Q: The target is a DnaD domain protein from Eubacteriales: MYSKVIEFYLKKINSTASFSEVKLIDSYIDEMEEDLIIEAMNITIKNNKANTRYATRYIKAILDNWLNENITTLKQYRSKGGEQNARDEPTKRSFKKGYGTKI

The starting nanobody, numbered sequentially along its chain, is: QVQLQESGGGLVQPGGSLRLSCAASGLIENIITMSWYRQAPGKERELVATTFFSDGSTQYADSVKGRFTISRDNAKNTVSLQMNSLKPEDTAVYYCNLYRTLRRALGEYWGQGTQVTVSS

Co-folded model of the target and the binder:
């Protein structure tokens, strides 16, 4: 089946991606909605990280943070992130829940 | 199981032209991209051109924009790279690359390469 995530990634985010980078992005398709992965890519573009050597790590950080918060659909993101629009910056810290509180 | 076969490489003078071809065969379903890469001796492999199968759009490395054109034969799973205004720095082995999905599984495939030499 055609993958809009991989096409978007190669076209807009990292045209020179290694196969390991492509596979990393592809692995999230099993974990979350494709439209949400694309939203992370839109955030990456908005924050001027596309087409830099850090682009893939930046996307991974966003996606891992969302998975840690049990956000796996665009609807979930908008219902939670919409309330954070006054702060309008995704935090790079995974909050205390995933950091320093090893249970 | 995808096989890629490049052809069209050779020796050409600066300012000349060559046309490379890449034919894909085997289990070809849901192609995302076909691309050309090149690798000069002692250098890393670099992306030259990509065509996206969903809409036919193309992207090029800055070093080849305006000189190279990737195109697709719609009747076959074949892409071509028309290389005009060739320079000595274009000397490299040129590789065809293909990404596709088969039942959601991502696959990457490479050809064996074709040599392009630009020399007077």
């Amino acid at each position: 089946m055609y993958s809009k995530v991989i096409e978007f990634y190669l076209k807009k985010i990292n045209s020179t991606a290694s196969f390991s980078e492509v596979k990393l992005i592809d692995s999230y398709i099993d974990e979350m909605e494709e439209d949400l992965i694309i939203e992370a890519m839109n955030i990456t573009i908005k924050n001027n990280k596309a087409n830099t050597r850090y682009a893939t790590r930046y996307i991974k950080a966003i996606l891992d943070n969302w998975l840690n918060e049990n956000i796996t659909t665009l609807k979930q993101y908008r219902s939670k992130g919409g309330e954070q629009n006054a702060r309008d910056e995704p935090t790079k810290r995974s909050f205390k829940k995933g950091y320093g509180t090893k249970i | 199981q995808v096989q890629l076969q490049e052809s069209g490489g050779g020796l050409v003078q600066p300012g000349g032209s060559l046309r490379l071809s890449c034919a894909a065969s085997g289990l070809i379903e849901n192609i995302i991209t076909m691309s050309w890469y090149r690798q000069a001796p002692g250098k890393e492999r670099e992306l030259v051109a990509t065509t996206f199968f969903s809409d036919g759009s193309t992207q090029y490395a800055d070093s080849v924009k305006g000189r190279f054109t990737i195109s697709r034969d719609n009747a076959k799973n074949t892409v071509s790279l028309q290389m005009n205004s060739l320079k000595p720095e274009d000397t490299a082995v040129y590789y065809c690359n293909l990404y596709r999905t088969l039942r959601r599984a991502l696959g990457e495939y490479w050809g064996q390469g074709t040599q392009v030499t630009v020399s007077s």

Everything said here about structure and binding comes from computational prediction, not measurement.

Would you classify the binder mutation L106P as affinity-enhancing, affinity-reducing or neutral?

A: Affinity-reducing, by prediction. L106, in CDR3, lies against the target's F19, V22, K23 and D26, while proline reaches only D26. The binder's Y99 gains a hydrogen bond to the backbone of target A17, but its T101 loses one to the backbone of target M1. Proline probably covers this helical surface poorly and may also bend the loop. L106 stays.

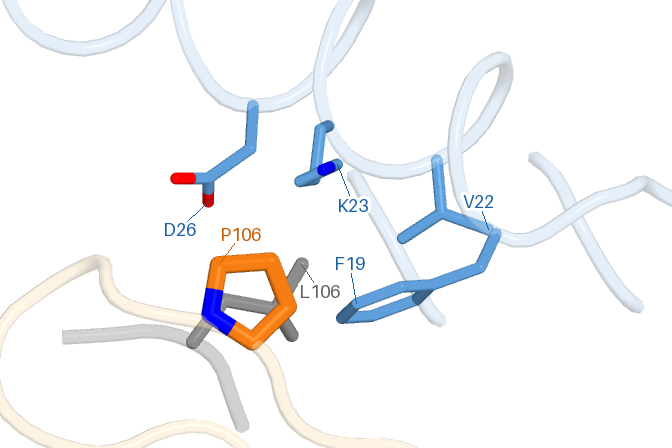
L106P, with the old side chain in gray, the new one in orange, and target residues F19, V22, K23 and D26 in blue. These views use one predicted model apiece and draw its polar contacts as dashes; the description keeps to bonds found in a majority of the models.

Q: Would D55S together with E108S be a step backward for this binder?

A: Yes, predicted binding worsens greatly. In the starting design, D55 in CDR2 forms a salt bridge with target K11, and E108 in CDR3 rests against target F19. The double mutant has no reliable placement on the target, and this design alone cannot apportion the blame. Neither mutation is kept.

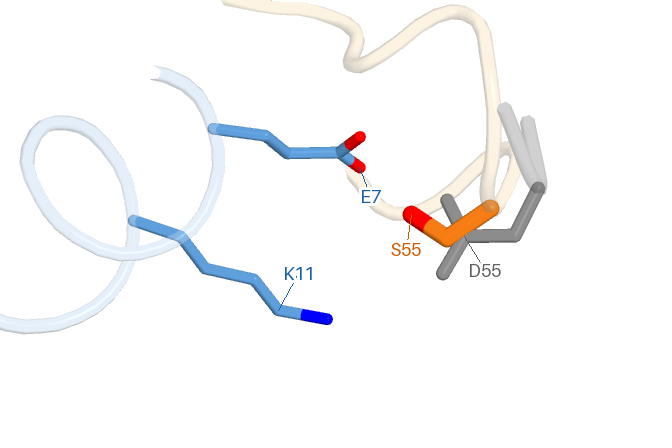
D55S, with target residues E7 and K11.

Q: Would the S54F variant bind better or worse than the best design so far?

A: Far worse, in the prediction. S54, in CDR2, touches target Y2 and hydrogen-bonds to target E7. Phenylalanine cannot make that bond and may be too bulky here, though the variant's position is too uncertain to tell. Serine remains.

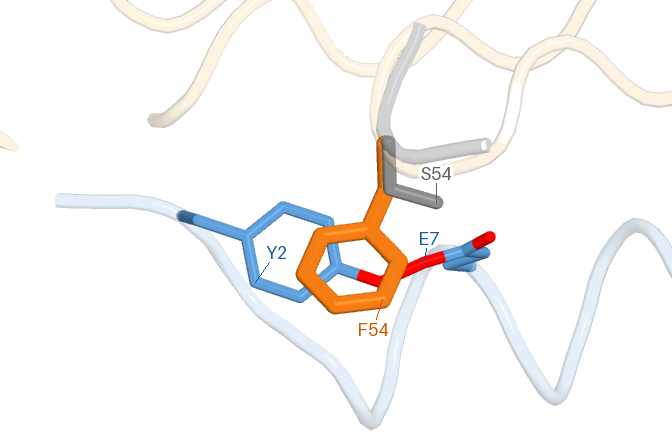
S54F laid onto the earlier design's pose, with target residues Y2 and E7.

Q: Is E108Q favourable or unfavourable for binding?

A: It is predicted to be favourable, and this becomes the best design so far. Glutamine lies against target F19 just as glutamate does, and a neutral amide may be easier to place beside that nonpolar ring than a charge. Elsewhere, binder Y99 picks up target L10, while binder F52 and S54 lose their packing against target E7 and Y2, respectively.

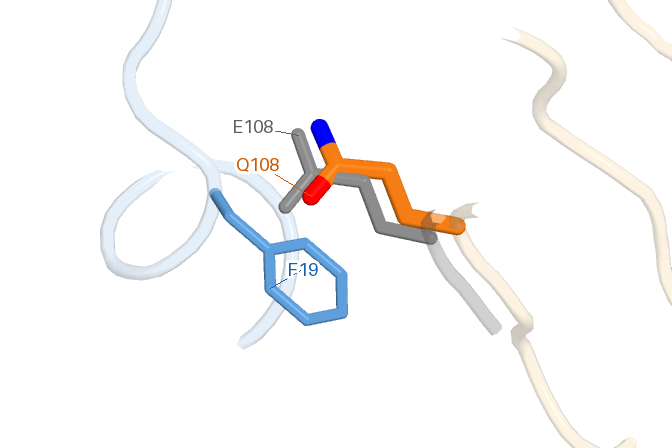
E108Q, with target residue F19.

Q: With Q108 in place, is D55S alone likely to be harmful?

A: Yes, it is expected to be very harmful. Serine hydrogen-bonds to target E7 and removes a negative charge from beside it, but gives up the salt bridge to target K11. Among other shifts, binder S54 loses its own hydrogen bond to E7. The salt bridge seems worth more than relief from repulsion, so D55 stays.

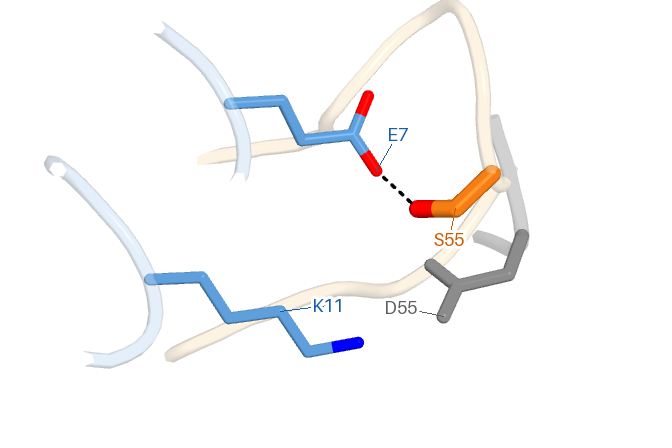
D55S, with target residues E7 and K11.

Q: How would you classify the effect of D55L on affinity?

A: As strongly affinity-reducing in the prediction, so it is dropped. Leucine is roughly as long as aspartate but has no charge to pair with target K11. No dependable binding arrangement emerges, so the missing charge is only an inferred cause.

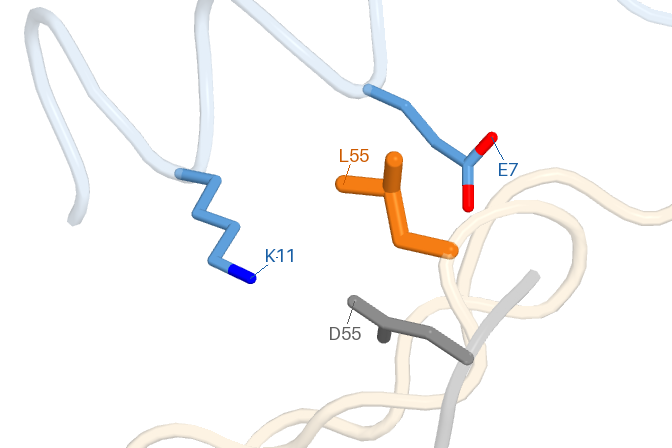
D55L, with target residues E7 and K11.

Q: Would I32S be a step backward?

A: Yes, modelled binding falls sharply. I32, in CDR1, nestles against the target's I6 and E7. A small polar serine would probably leave that patch of helix uncovered, although the variant cannot be placed with confidence. Isoleucine is retained.

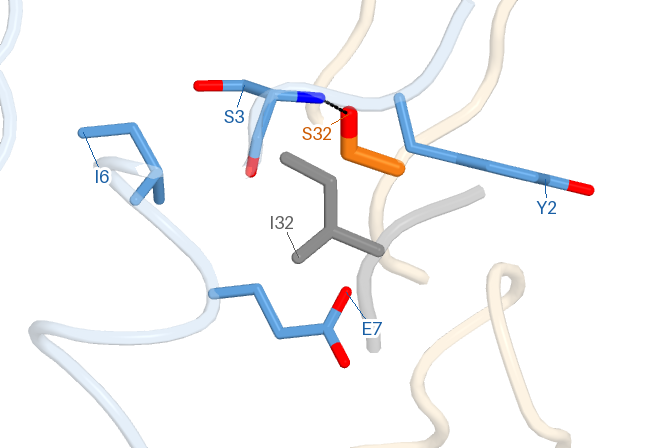
I32S, with target residues Y2, S3, I6 and E7.

Q: Would S57A bind better or worse than the best design so far?

A: Neither; it is predicted to be about the same. S57, in CDR2, hydrogen-bonds to target K11, which alanine only grazes. That bond appears dispensable, perhaps because binder D55 also holds K11. With no clear gain, S57 stays.

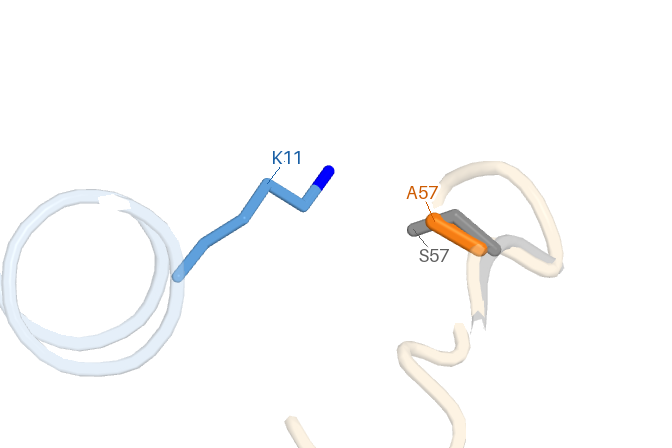
S57A, with target residue K11.

Q: Is I32K favourable or unfavourable?

A: Highly unfavourable, as computed, and it is not kept. A flexible, charged lysine replaces the branched hydrocarbon lying on target I6 and E7. It could in principle pair with E7, but no convincing complex is predicted. Together with I32S, this suggests that the position needs nonpolar packing.

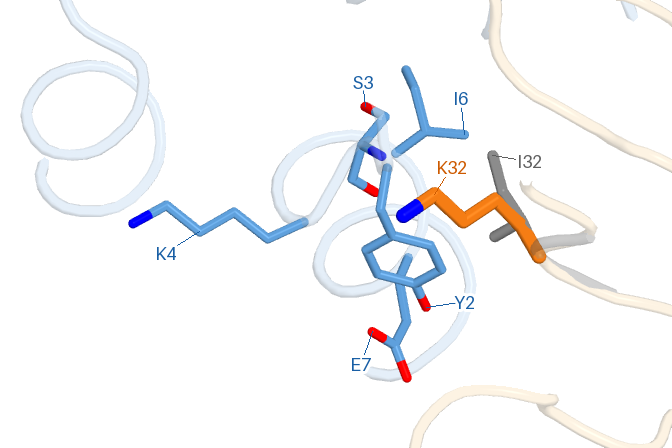
I32K laid onto the earlier design's pose, with target residues Y2, S3, K4, I6 and E7.

Q: Is L106F likely to harm binding?

A: Yes, the predicted harm is large. Phenylalanine keeps target V22 and reaches target I6, but loses the target's F19, K23 and D26. Binder T101 also loses its hydrogen bond to the backbone of target M1. The rigid ring may seat the loop differently from leucine, which stays.

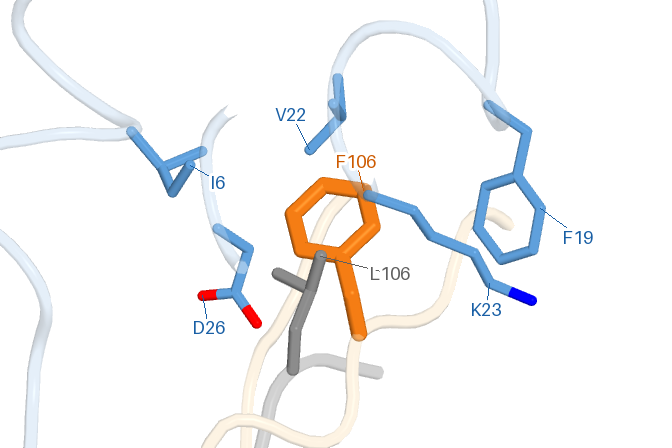
L106F, with target residues I6, F19, V22, K23 and D26.

Q: Is D55G affinity-enhancing, affinity-reducing or neutral?

A: Strongly affinity-reducing, by prediction. Glycine makes no consistent contact with the target, so the salt bridge to K11 disappears, and binder T101 again lets go of the target M1 backbone. Serine, leucine and glycine all lack a negative charge, which is the simplest explanation for their shared result. D55 is kept.

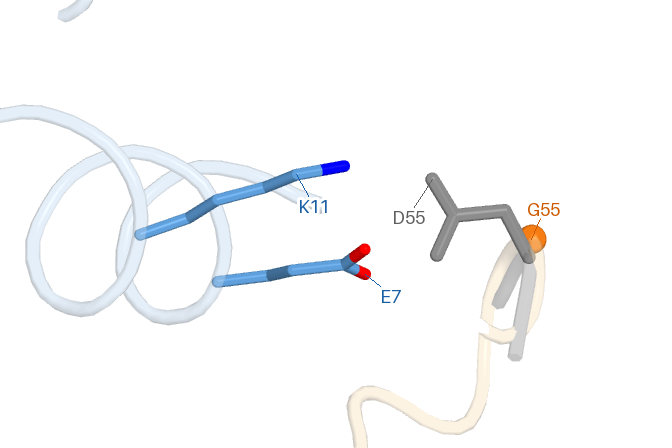
D55G, with target residues E7 and K11.

Q: Would T101I set the binder back?

A: Yes, predicted binding worsens. T101, in CDR3, hydrogen-bonds to the backbone of target M1, whereas isoleucine simply leans on target S3. Binder N30 takes up a bond to that backbone but leaves target Y2, and binder Y99 leaves target L10. A polar side chain may suit position 101 better, and threonine stays.

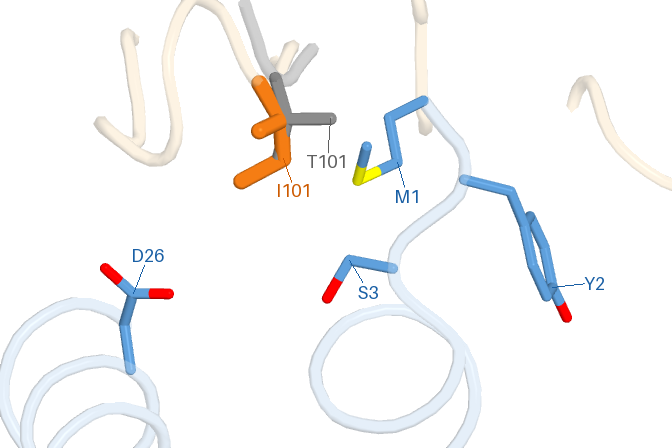
T101I, with target residues M1, Y2, S3 and D26.

Q: Would Y99W bind better or worse than the best design so far?

A: Better, according to the prediction, so W99 is carried forward with Q108. Tyrosine at this CDR3 position covers the target's L10, F19 and V22; tryptophan keeps these and adds S18. Its larger ring probably fills this mostly hydrophobic patch more fully. The gain comes even though binder N30 parts from target Y2, binder L106 parts from target D26, and binder T101 loses its bond to target M1.

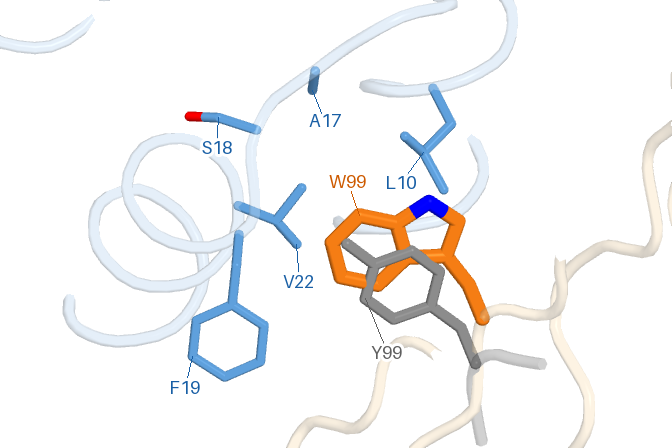
Y99W, with target residues L10, A17, S18, F19 and V22.

Q: Are T33V and W99T together favourable or unfavourable?

A: They are predicted to be very unfavourable, and both are discarded. T33, in CDR1, only brushes target L10, while binder W99 spans the target's L10, S18, F19 and V22. Losing the large ring is a plausible cause, but the mutations are not separated and the variant has no trustworthy pose to inspect.

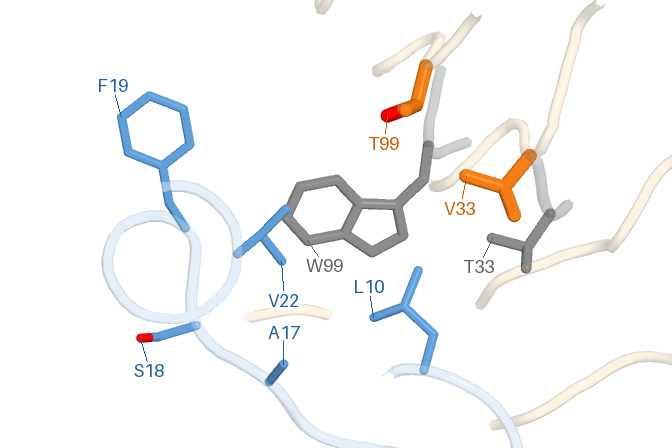
W99T and T33V, with target residues L10, A17, S18, F19 and V22.

Q: Is N30Y combined with L106F likely to be harmful?

A: Yes, severely so in the prediction. Binder position 30, in CDR1, shifts from target M1 to Y2. F106 keeps leucine's contacts with target F19, V22 and K23 and adds D26, so the contacts do not explain the drop. L106F alone fares badly in the earlier design, but N30Y could contribute too. Neither is kept.

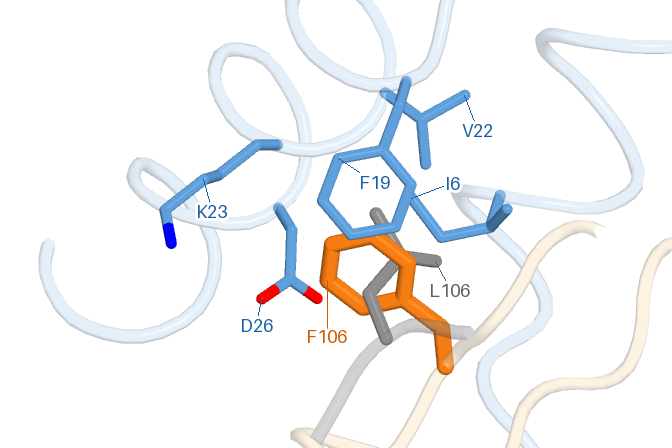
L106F, with target residues I6, F19, V22, K23 and D26.

Q: How would you classify N30G with T101Q?

A: As affinity-enhancing, by prediction, and both join the best design so far. Where T101 now only rests on target S3, glutamine lies against target Y2 and hydrogen-bonds to the target's D26 and S3 backbone. G30 gives up asparagine's contact with target M1 and scarcely reaches Y2. Glutamine's longer polar reach is an attractive explanation, but glycine may also help by making room, so the credit belongs to the pair.

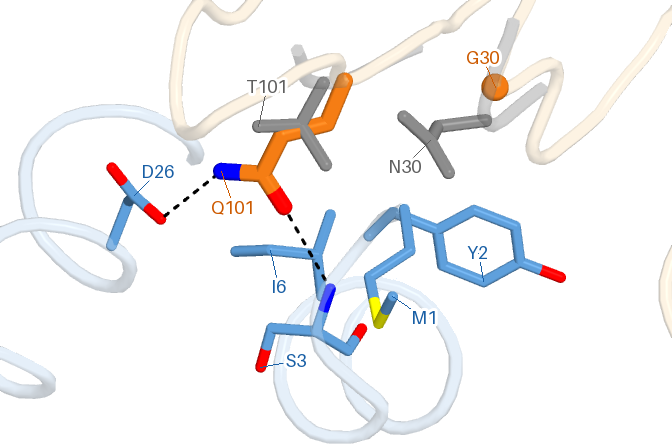
T101Q and N30G, with target residues M1, Y2, S3, I6 and D26.

Q: Would E29I with Q101T be a step backward?

A: Yes, a large one for predicted binding. Threonine returns to resting on target S3, without glutamine's hydrogen bonds or its packing against target Y2. Binder position 29 has no stable target contact as either residue. This supports a role for Q101, though an indirect effect of E29I on CDR1 cannot be excluded. E29 and Q101 stay.

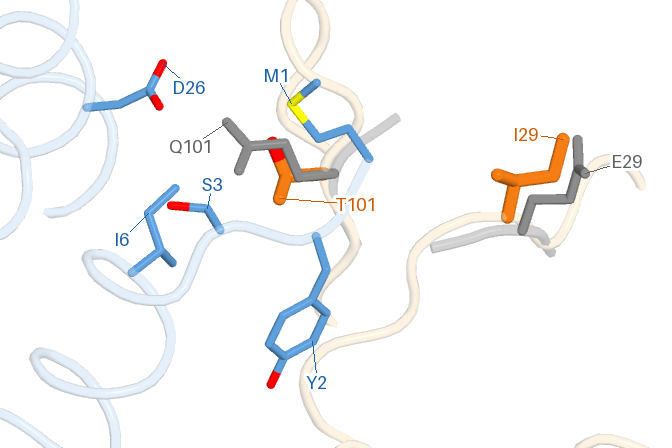
Q101T and E29I, with target residues M1, Y2, S3, I6 and D26.

Q: Would I31V bind better or worse than the best design so far?

A: Neither; computed binding is about the same. Both side chains at this CDR1 position only skim target Y2, so trimming one carbon probably changes little. I31 is retained.

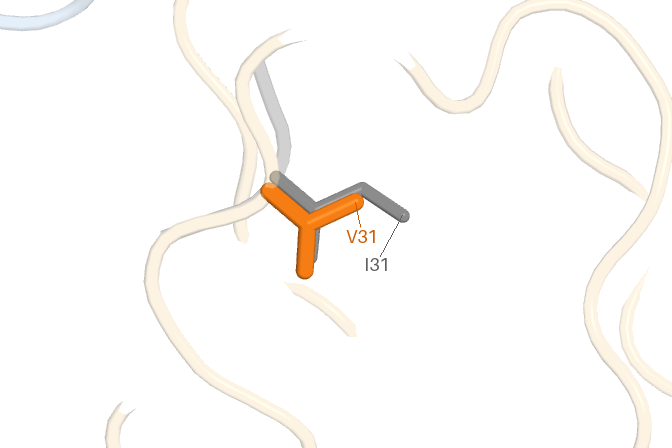
I31V, with no target residue close enough to be drawn.

Q: Which design comes out best overall?

A: The one carrying N30G, Y99W, T101Q and E108Q. It is predicted to bind far better than the starting nanobody, and its interface is modelled with confidence.

Its sequence is: QVQLQESGGGLVQPGGSLRLSCAASGLIEGIITMSWYRQAPGKERELVATTFFSDGSTQYADSVKGRFTISRDNAKNTVSLQMNSLKPEDTAVYYCNLWRQLRRALGQYWGQGTQVTVSS

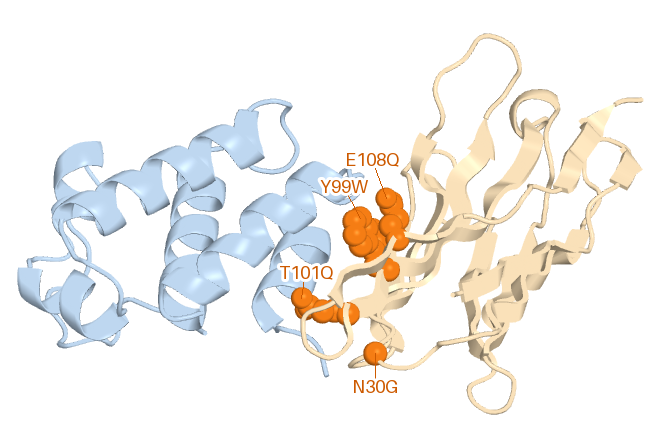
The whole final complex, with the target in pale blue, the binder in pale orange and the side chains that differ from the start as orange spheres.

Q: What does this target want from a binder?

A: The predictions favour well-fitted nonpolar side chains on its helices: tryptophan at binder position 99 over target L10, F19 and V22, leucine at 106 against target F19, V22 and K23, and isoleucine at 32 against target Y2, I6 and E7. At binder position 108, they prefer neutral glutamine to glutamate.

Around that core, they favour specific polar partners. Binder D55 pairs with target K11, and the small S54 hydrogen-bonds to target E7. Binder Q101, introduced together with G30, links the target's S3 backbone and D26. In the final model, binder R104 also forms salt bridges with target D26 and D30, binder Q59 bonds to the target K11 backbone, and framework L47 meets target S15 and T16, though no mutation tests these three.

The predictions argue against removing the charge at binder position 55, making 32 polar or charged, putting a bulky ring at 54, using isoleucine at 101, or replacing L106 with proline or phenylalanine. Small trims at 31 and 57 appear to be tolerated.